Changing a nanobody against a glyoxalase-family protein

We start with a nanobody of 116 residues that has no well-defined position on its target, a glyoxalase/fosfomycin resistance/dioxygenase domain-containing protein. All the structures and binding effects we discuss are computed, and none has been measured.

The target: MDFSFIAGFGPIGTVDSTSHDFWAGALGIPFEEAAPRYFHTEEVAGARAFAIWPLDQAAEATFGTPEWPADRPVPQAWIEFDVASPEAVAPAVEELRAKGLEILVEAHEEPWGQTTSRLQSPEGLLVGVSHTPWMHEPG

The starting nanobody: QLQLVESGGGLVQAGGSLRLSCTASGSMEYMGWFRQGPGKEREFVAVIRWNKGSTYYVDSVKGRFTISRDNAKNTLYLQMNSLKSEDTAVYYCAAFSGFPSPYMYWGKGTRVTVSS

Here is the predicted structure of the unmutated complex.
């Protein structure tokens, strides 16, 4: 599979204000509260987005419940890599599965138009392989 | 807490046009239009990145639909031209942060019926 760019990167944050106090307060990263307790910026270079993603929201997106499973490593960070088209996400997932990796979220279209898939790295990172249409130049 | 109110839906003949509006009490990084046809799941139509103005469309509406916004009025628009019967749906305004957040704010929808 070929990645176009890192679509997003950031910490998996606490559900209280602790993570925001550090990343926004101490480090001065200029977040917007883009959804309740989800802090996002596109103003820091290196990835298309940098965001504090609360653990309960990450668990909901990955397993459909706000509780991260006790038998899986709790991620400290998330990273998402975009492929060139929405149709390329499913073949990428199949390539990873063929290498013996466990896929946590199969390729699917989200209600907001992104095509997403998710797995965990050996480090415990929550890794996405996705296509985010508005981050690519219009065709 | 974000309030979204759609208007402009109605009955139109195939080949016709409609303009939808969505008045918002504020904005989010992405705002867009979704639709749900009879017996179908809700699907993405168009999105605009609120501050930067860049746009993206599902392939089935490219060249026929145009999303736009008025930042001063917190209003989102969808100009729908060359309407087809398959465009019949309830159209929803949405505001969201994008990935990976599961939070989206939705309007109540406005019905568009395209008669053949």

Residues are numbered sequentially along each chain, without an antibody numbering scheme. Each step changes the baseline, meaning the best design so far, mostly in its three binding loops, CDR1, CDR2 and CDR3. Residues belong to the nanobody unless identified as the target's.

Step 1 makes E29D in CDR1 and F96H, F99L and P102M in CDR3. With the nanobody's placement uncertain, we cannot say what the old residues touch. Predicted binding is reduced, so we keep the starting design. Losing two phenylalanines may remove useful nonpolar surface, but the variant offers no reliable contacts to check that against.

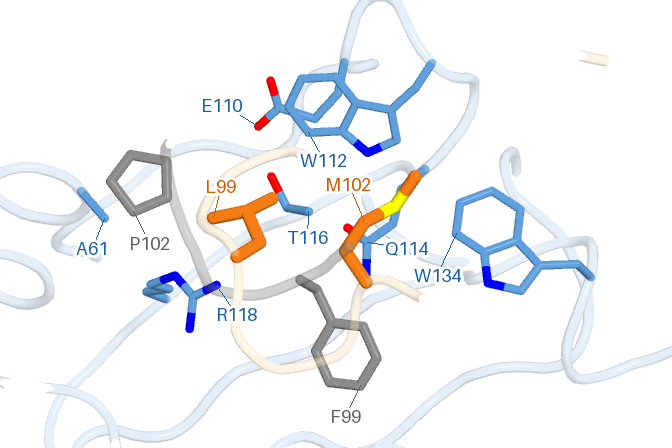
F99L and P102M with target residues including W112, Q114 and W134; old side chains are gray, new ones orange and the target's blue. In every panel, a dashed line is a polar contact in that particular model; the discussion ignores those that don't recur across predictions.

Step 2 combines E29H in CDR1, T55L in CDR2, and S97W and P102L in CDR3, removing a negative charge and adding hydrophobic bulk. Predicted binding is essentially unchanged, and the baseline stays. The larger side chains do not settle the nanobody anywhere.

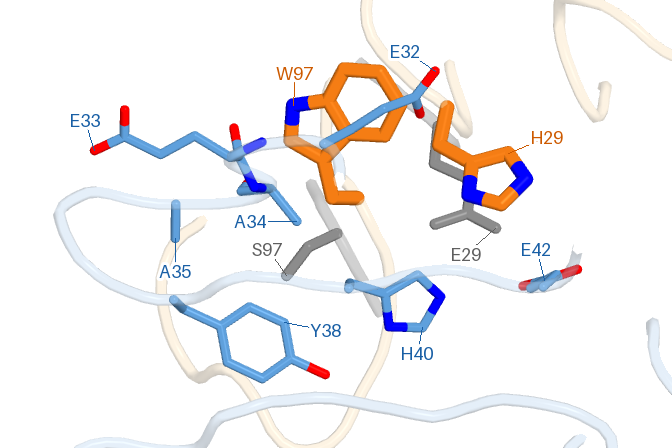
S97W and E29H with target residues including E32, A34, Y38, H40 and E42.

In step 3, Y30F takes a hydroxyl off CDR1, and F96H puts a more polar ring in CDR3. The pair leaves predicted binding about where it was and is not kept. The placement remains uncertain.

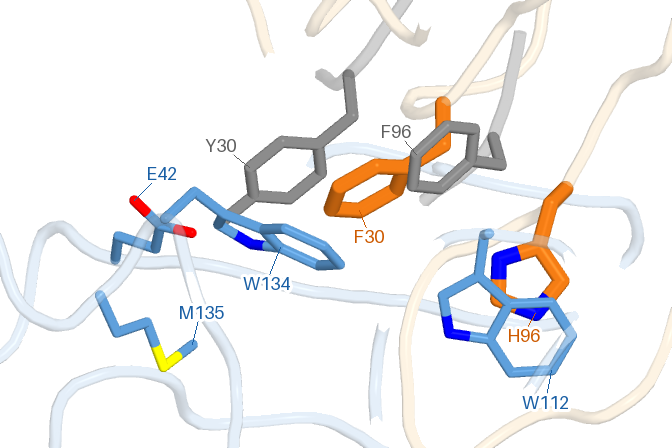
Y30F and F96H with the target's E42, W112, W134 and M135.

Step 4 reshapes the hydrophobic side chains of CDR3 through F96M, F99V and M104W. There is little difference in predicted binding, so we stay with the starting design. No dependable interface emerges.

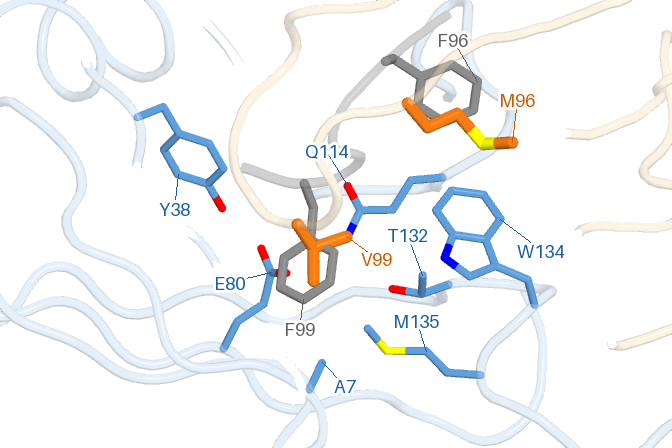
F99V and F96M with target residues including A7, Y38, E80 and W134.

Step 5 pairs Y30F with P102T and M104A, replacing a rigid proline and trimming a long side chain in CDR3. Again predicted binding is about the same, and the changes are dropped. We still have no contacts to interpret.

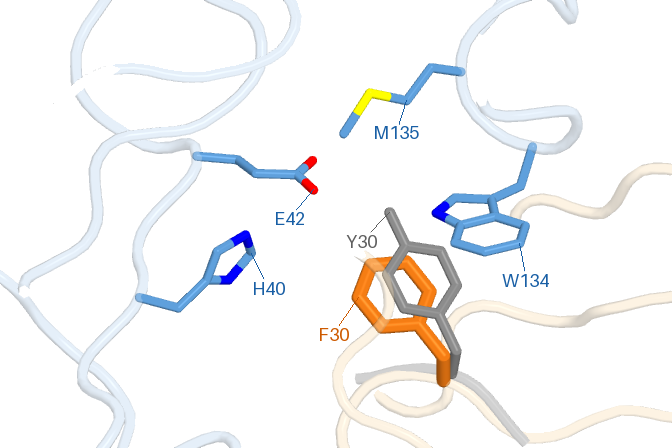
Y30F with the target's H40, E42, W134 and M135.

Step 6 makes R49E and Y56M in and beside CDR2, with F99H and P100E in CDR3. This set is predicted to impair binding and is discarded. The target is rich in acidic residues, so added negative charge may be unwelcome, although there is no firm placement to support that reading.

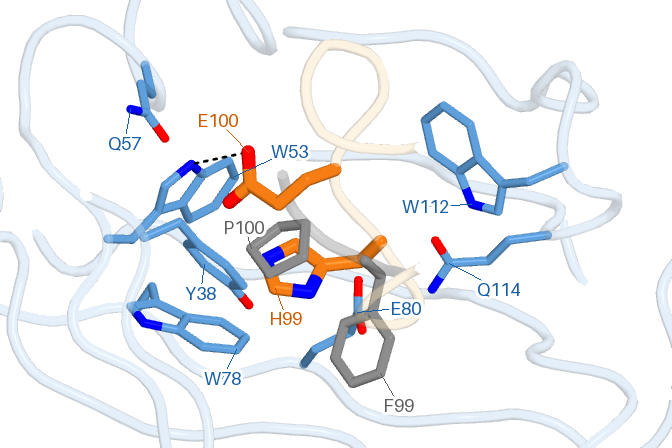
F99H and P100E with target residues including Y38, W53, W78 and E80.

Step 7 takes Y56M and P100E again, now with S97I and M104I in CDR3. Predicted binding is reduced, and the baseline holds. The two changes shared with step 6 are natural suspects, but neither is tested alone, and the interface is still undefined.

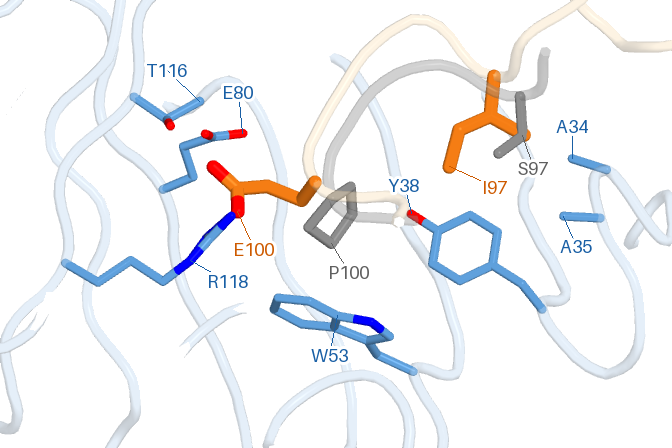
P100E and S97I with target residues including A34, A35, Y38 and W53.

Step 8 is a single change, S54G, which removes a small polar side chain from CDR2 and gives the backbone more freedom. It leaves predicted binding practically unchanged and is set aside. The nanobody's position is no clearer.

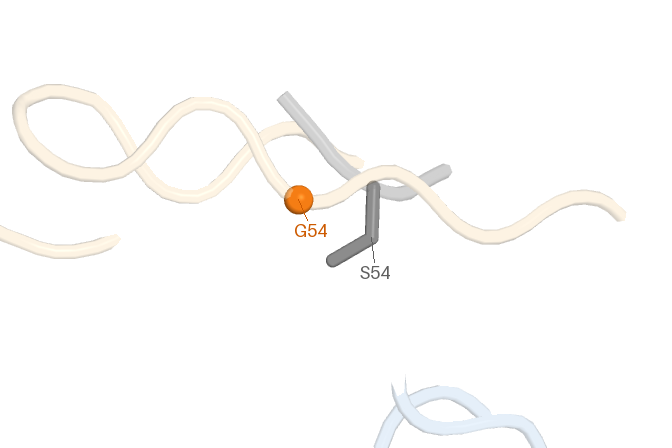
S54G, with no target residue near enough to be drawn.

Step 9 moves a positive charge within CDR2, through R49S and N51K. Neither old residue has a partner we can assign. Predicted binding is improved, and this design becomes the baseline. We now have an interface to read: K51 forms a salt bridge with the target's E32, while S49 makes no lasting contact. The lysine plausibly puts the charge where an acidic partner can reach it, though removing the bulky arginine could also contribute.

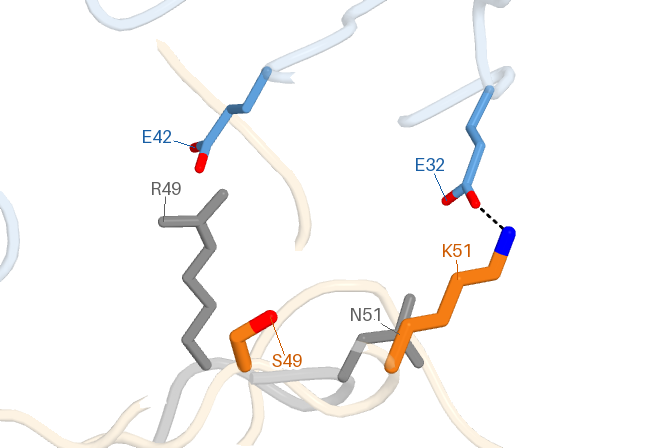
N51K and R49S with the target's E32 and E42.

Step 10 makes E29Y and Y30L in CDR1, and F96R and S101N in CDR3. Beforehand, E29 hydrogen-bonds to the target's H40 but lies close to its E32 and E42, which are also negative. Y30 hydrogen-bonds to the target's E42 and rests on its W134. F96 lies against the target's W112 and W134, and S101 only grazes its A35 and W53. Together, the changes are predicted to improve binding, and all four carry forward.

Y29 now fits against the target's H40, E42 and W134, with a hydrogen bond to that tryptophan, which L30 also touches. R96 lies along the target's W112 and hydrogen-bonds to its Q114, and N101 meets its W53 and A61. F44, V47 and A94 also close around the target's W112, while P102 leaves it and F44 and F99 give up contacts elsewhere. Swapping a repelled acid for an aromatic ring is an attractive explanation, but we cannot divide the credit among four changes.

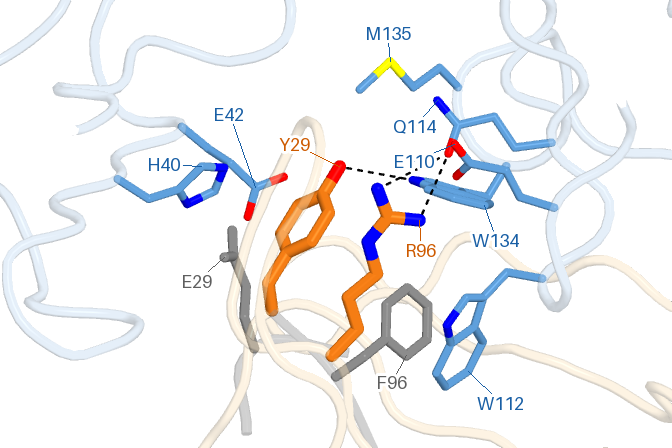
E29Y and F96R with target residues including H40, E42, W112, Q114 and W134.

Step 11 brings K52R and S54G in CDR2, and S97T in CDR3. In the baseline, K52 leans on the target's E42, S54 brushes its W134, and S97 sits against its A34 and A35. Predicted binding improves, giving us a new baseline.

R52 forms a salt bridge with the target's E42 and a hydrogen bond to that residue's backbone, a double role that suits arginine's several donor groups. T97 hydrogen-bonds to the backbone of the target's A34, while G54 makes only glancing contact. L30, F99 and Y103 gain packing, although R96 loses its bond to the target's Q114 and F99 leaves its T132. The new polar contacts probably explain the gain. S54G made little difference alone, but that was in a design with no settled interface.

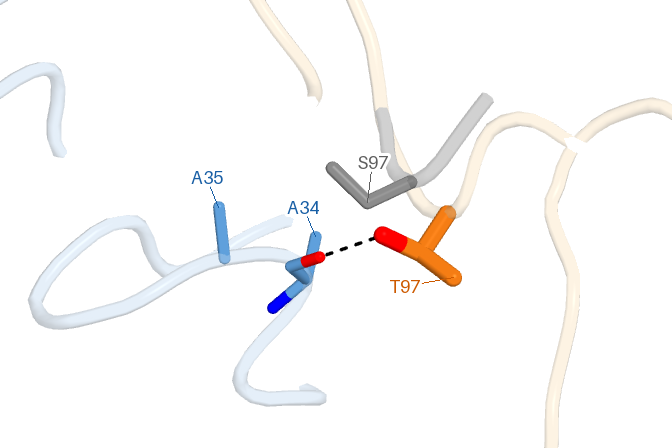
S97T with the target's A34 and A35.

Step 12 tries R96M and F99W in CDR3. R96 rests on the target's W112. F99 is surrounded by the target's A7, A49, W78, E80, W134 and M135, and its backbone hydrogen-bonds to the target's Y38. Predicted binding is sharply reduced, and neither change is kept.

M96 still touches the target's W112. W99 retains the backbone bond, but of the surrounding residues it packs only against the target's M135, and Y29 loses its packing with the target's W134. Tryptophan may be too large for the pocket that holds phenylalanine, and the loss of arginine may add to the cost.

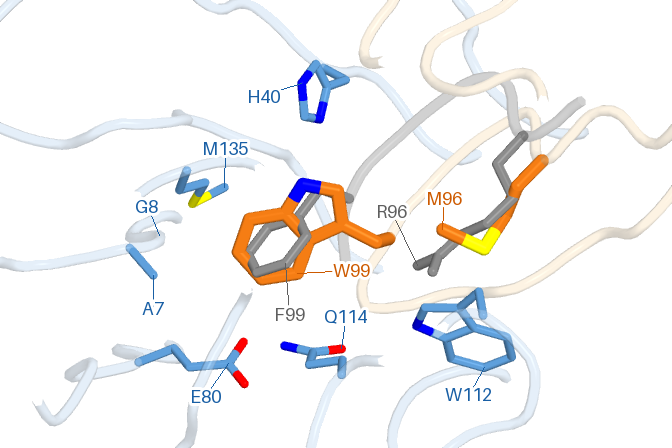
F99W and R96M with target residues including A7, E80, W112 and M135.

Step 13 makes Y29N in CDR1, with A95W and F99T in CDR3. Y29 spans the target's H40, E42 and W134, A95 just reaches its W112, and F99 occupies the pocket we have described. The combination is predicted to impair binding severely, so the baseline stands.

N29 touches the target's A34 and hydrogen-bonds to its H40, but no longer reaches its W134. W95 lies on the target's A34 and A35, where T97 loses its hydrogen bond. T99 keeps the backbone bond and adds hydrogen bonds to the target's E80 and Q114, yet the ring's packing is gone. It seems that new polar contacts cannot repay the loss of two well-fitted aromatic rings, though the bulk at position 95 may share the blame.

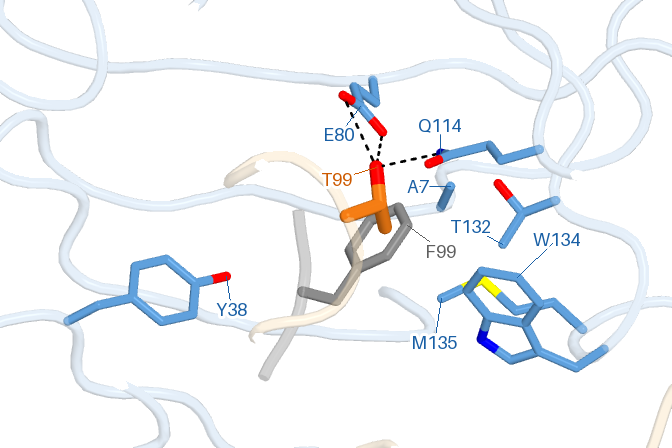
F99T with target residues including A7, Y38, E80 and Q114.

Step 14 is R96F alone, restoring the original residue where arginine lies on the target's W112. Predicted binding is reduced, and arginine stays. F96 touches the same tryptophan, and CDR2 even gains contacts with the target's E32 and E42. However, Y29 loses both its packing and its hydrogen bond with the target's W134, and L30 leaves its W112. This suggests that arginine helps indirectly, by supporting an arrangement in which CDR1 reaches both tryptophans.

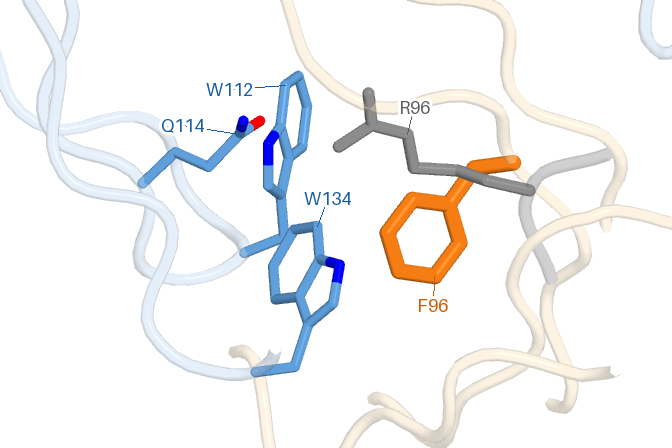
R96F with the target's W112, Q114 and W134.

Step 15 combines V47A, in the framework just before CDR2, with A94M and R96W in CDR3. All three old residues touch the target's W112, and V47 also touches its W134. We see a large reduction in predicted binding and discard the set.

M94 and W96 both reach the target's W112, and W96 also meets its W134, but A47 has no consistent partner. F99 loses the target's W134, and Y103 its P36, despite some gains elsewhere. Shrinking one side chain while enlarging two probably distorts the fit around the tryptophans.

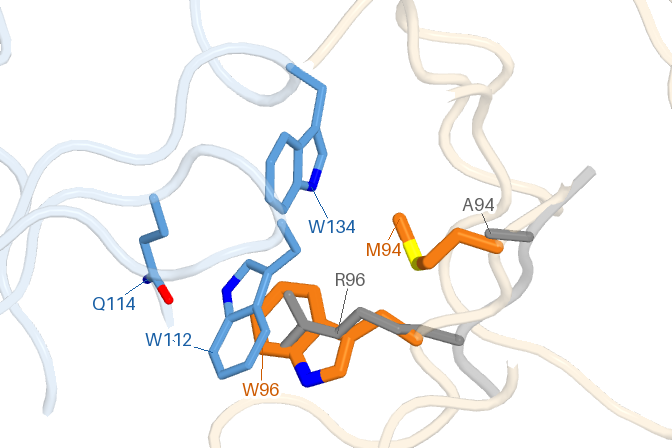
R96W and A94M with the target's W112, Q114 and W134.

Step 16 makes M104E near the end of CDR3, where methionine rests against the target's W112. The change is predicted to improve binding, and we keep it. E104 preserves the packing and adds a hydrogen bond to that tryptophan, presumably accepting it from the ring NH. Because this change comes alone, it earns the credit, and the added bond is the likely reason.

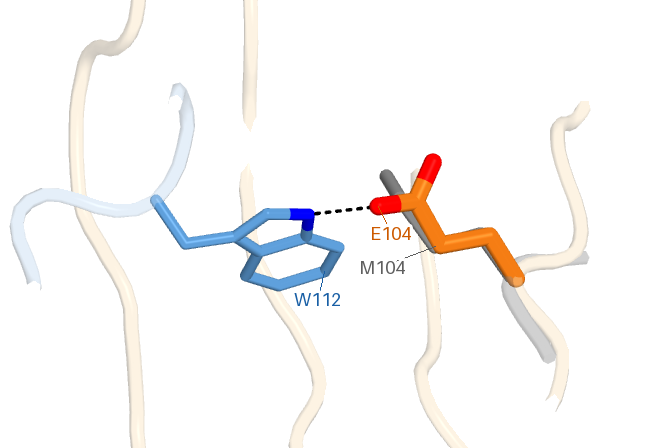
M104E with the target's W112.

That gives us the best design overall, with predicted binding greatly improved over the start and a confidently modelled interface. It carries E29Y, Y30L, R49S, N51K, K52R, S54G, F96R, S97T, S101N and M104E.

Its sequence: QLQLVESGGGLVQAGGSLRLSCTASGSMYLMGWFRQGPGKEREFVAVISWKRGGTYYVDSVKGRFTISRDNAKNTLYLQMNSLKSEDTAVYYCAARTGFPNPYEYWGKGTRVTVSS

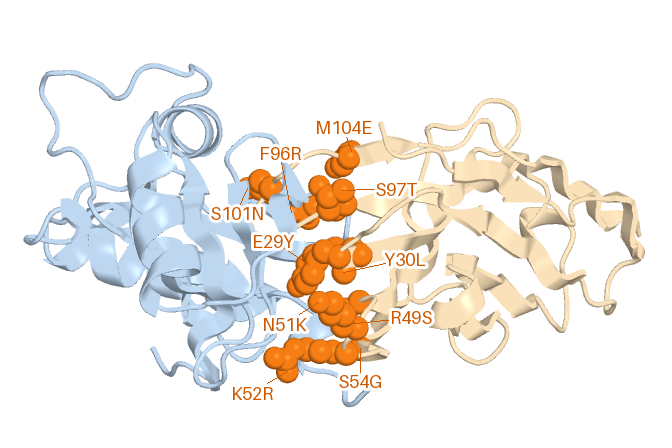
The whole final complex, with the target pale blue, the nanobody pale orange and the side chains that differ from the start as orange spheres.

So what does this target want from a binder? The predictions favor a close fit around two of its tryptophans. The target's W112 is enclosed by L30, the framework residues F34, F44 and V47, a small A94, a long R96 and a hydrogen-bond acceptor, E104. Its W134 is met by an aromatic Y29 and the aliphatic L30 and V47.

In CDR3, they favor phenylalanine at 99 for the pocket lined by the target's A7, A49, W78, E80 and M135. The backbones of F99 and P100 bond to the target's Y38, and a small hydroxyl-bearing residue at 97 bonds to the backbone of its A34. In CDR2, they favor positive side chains at 51 and 52, facing the target's E32, E42 and E43.

The predictions argue against phenylalanine in place of R96. Less directly, since the changes came in groups, they discourage enlarging or shrinking F99, shortening Y29 or V47, crowding positions 94 and 95, and placing an acid at 29 or 100. Charge has to be judged locally: glutamate looks poorly suited beside the target's own acids, yet is predicted to improve binding at 104, where it has a hydrogen-bond donor to meet.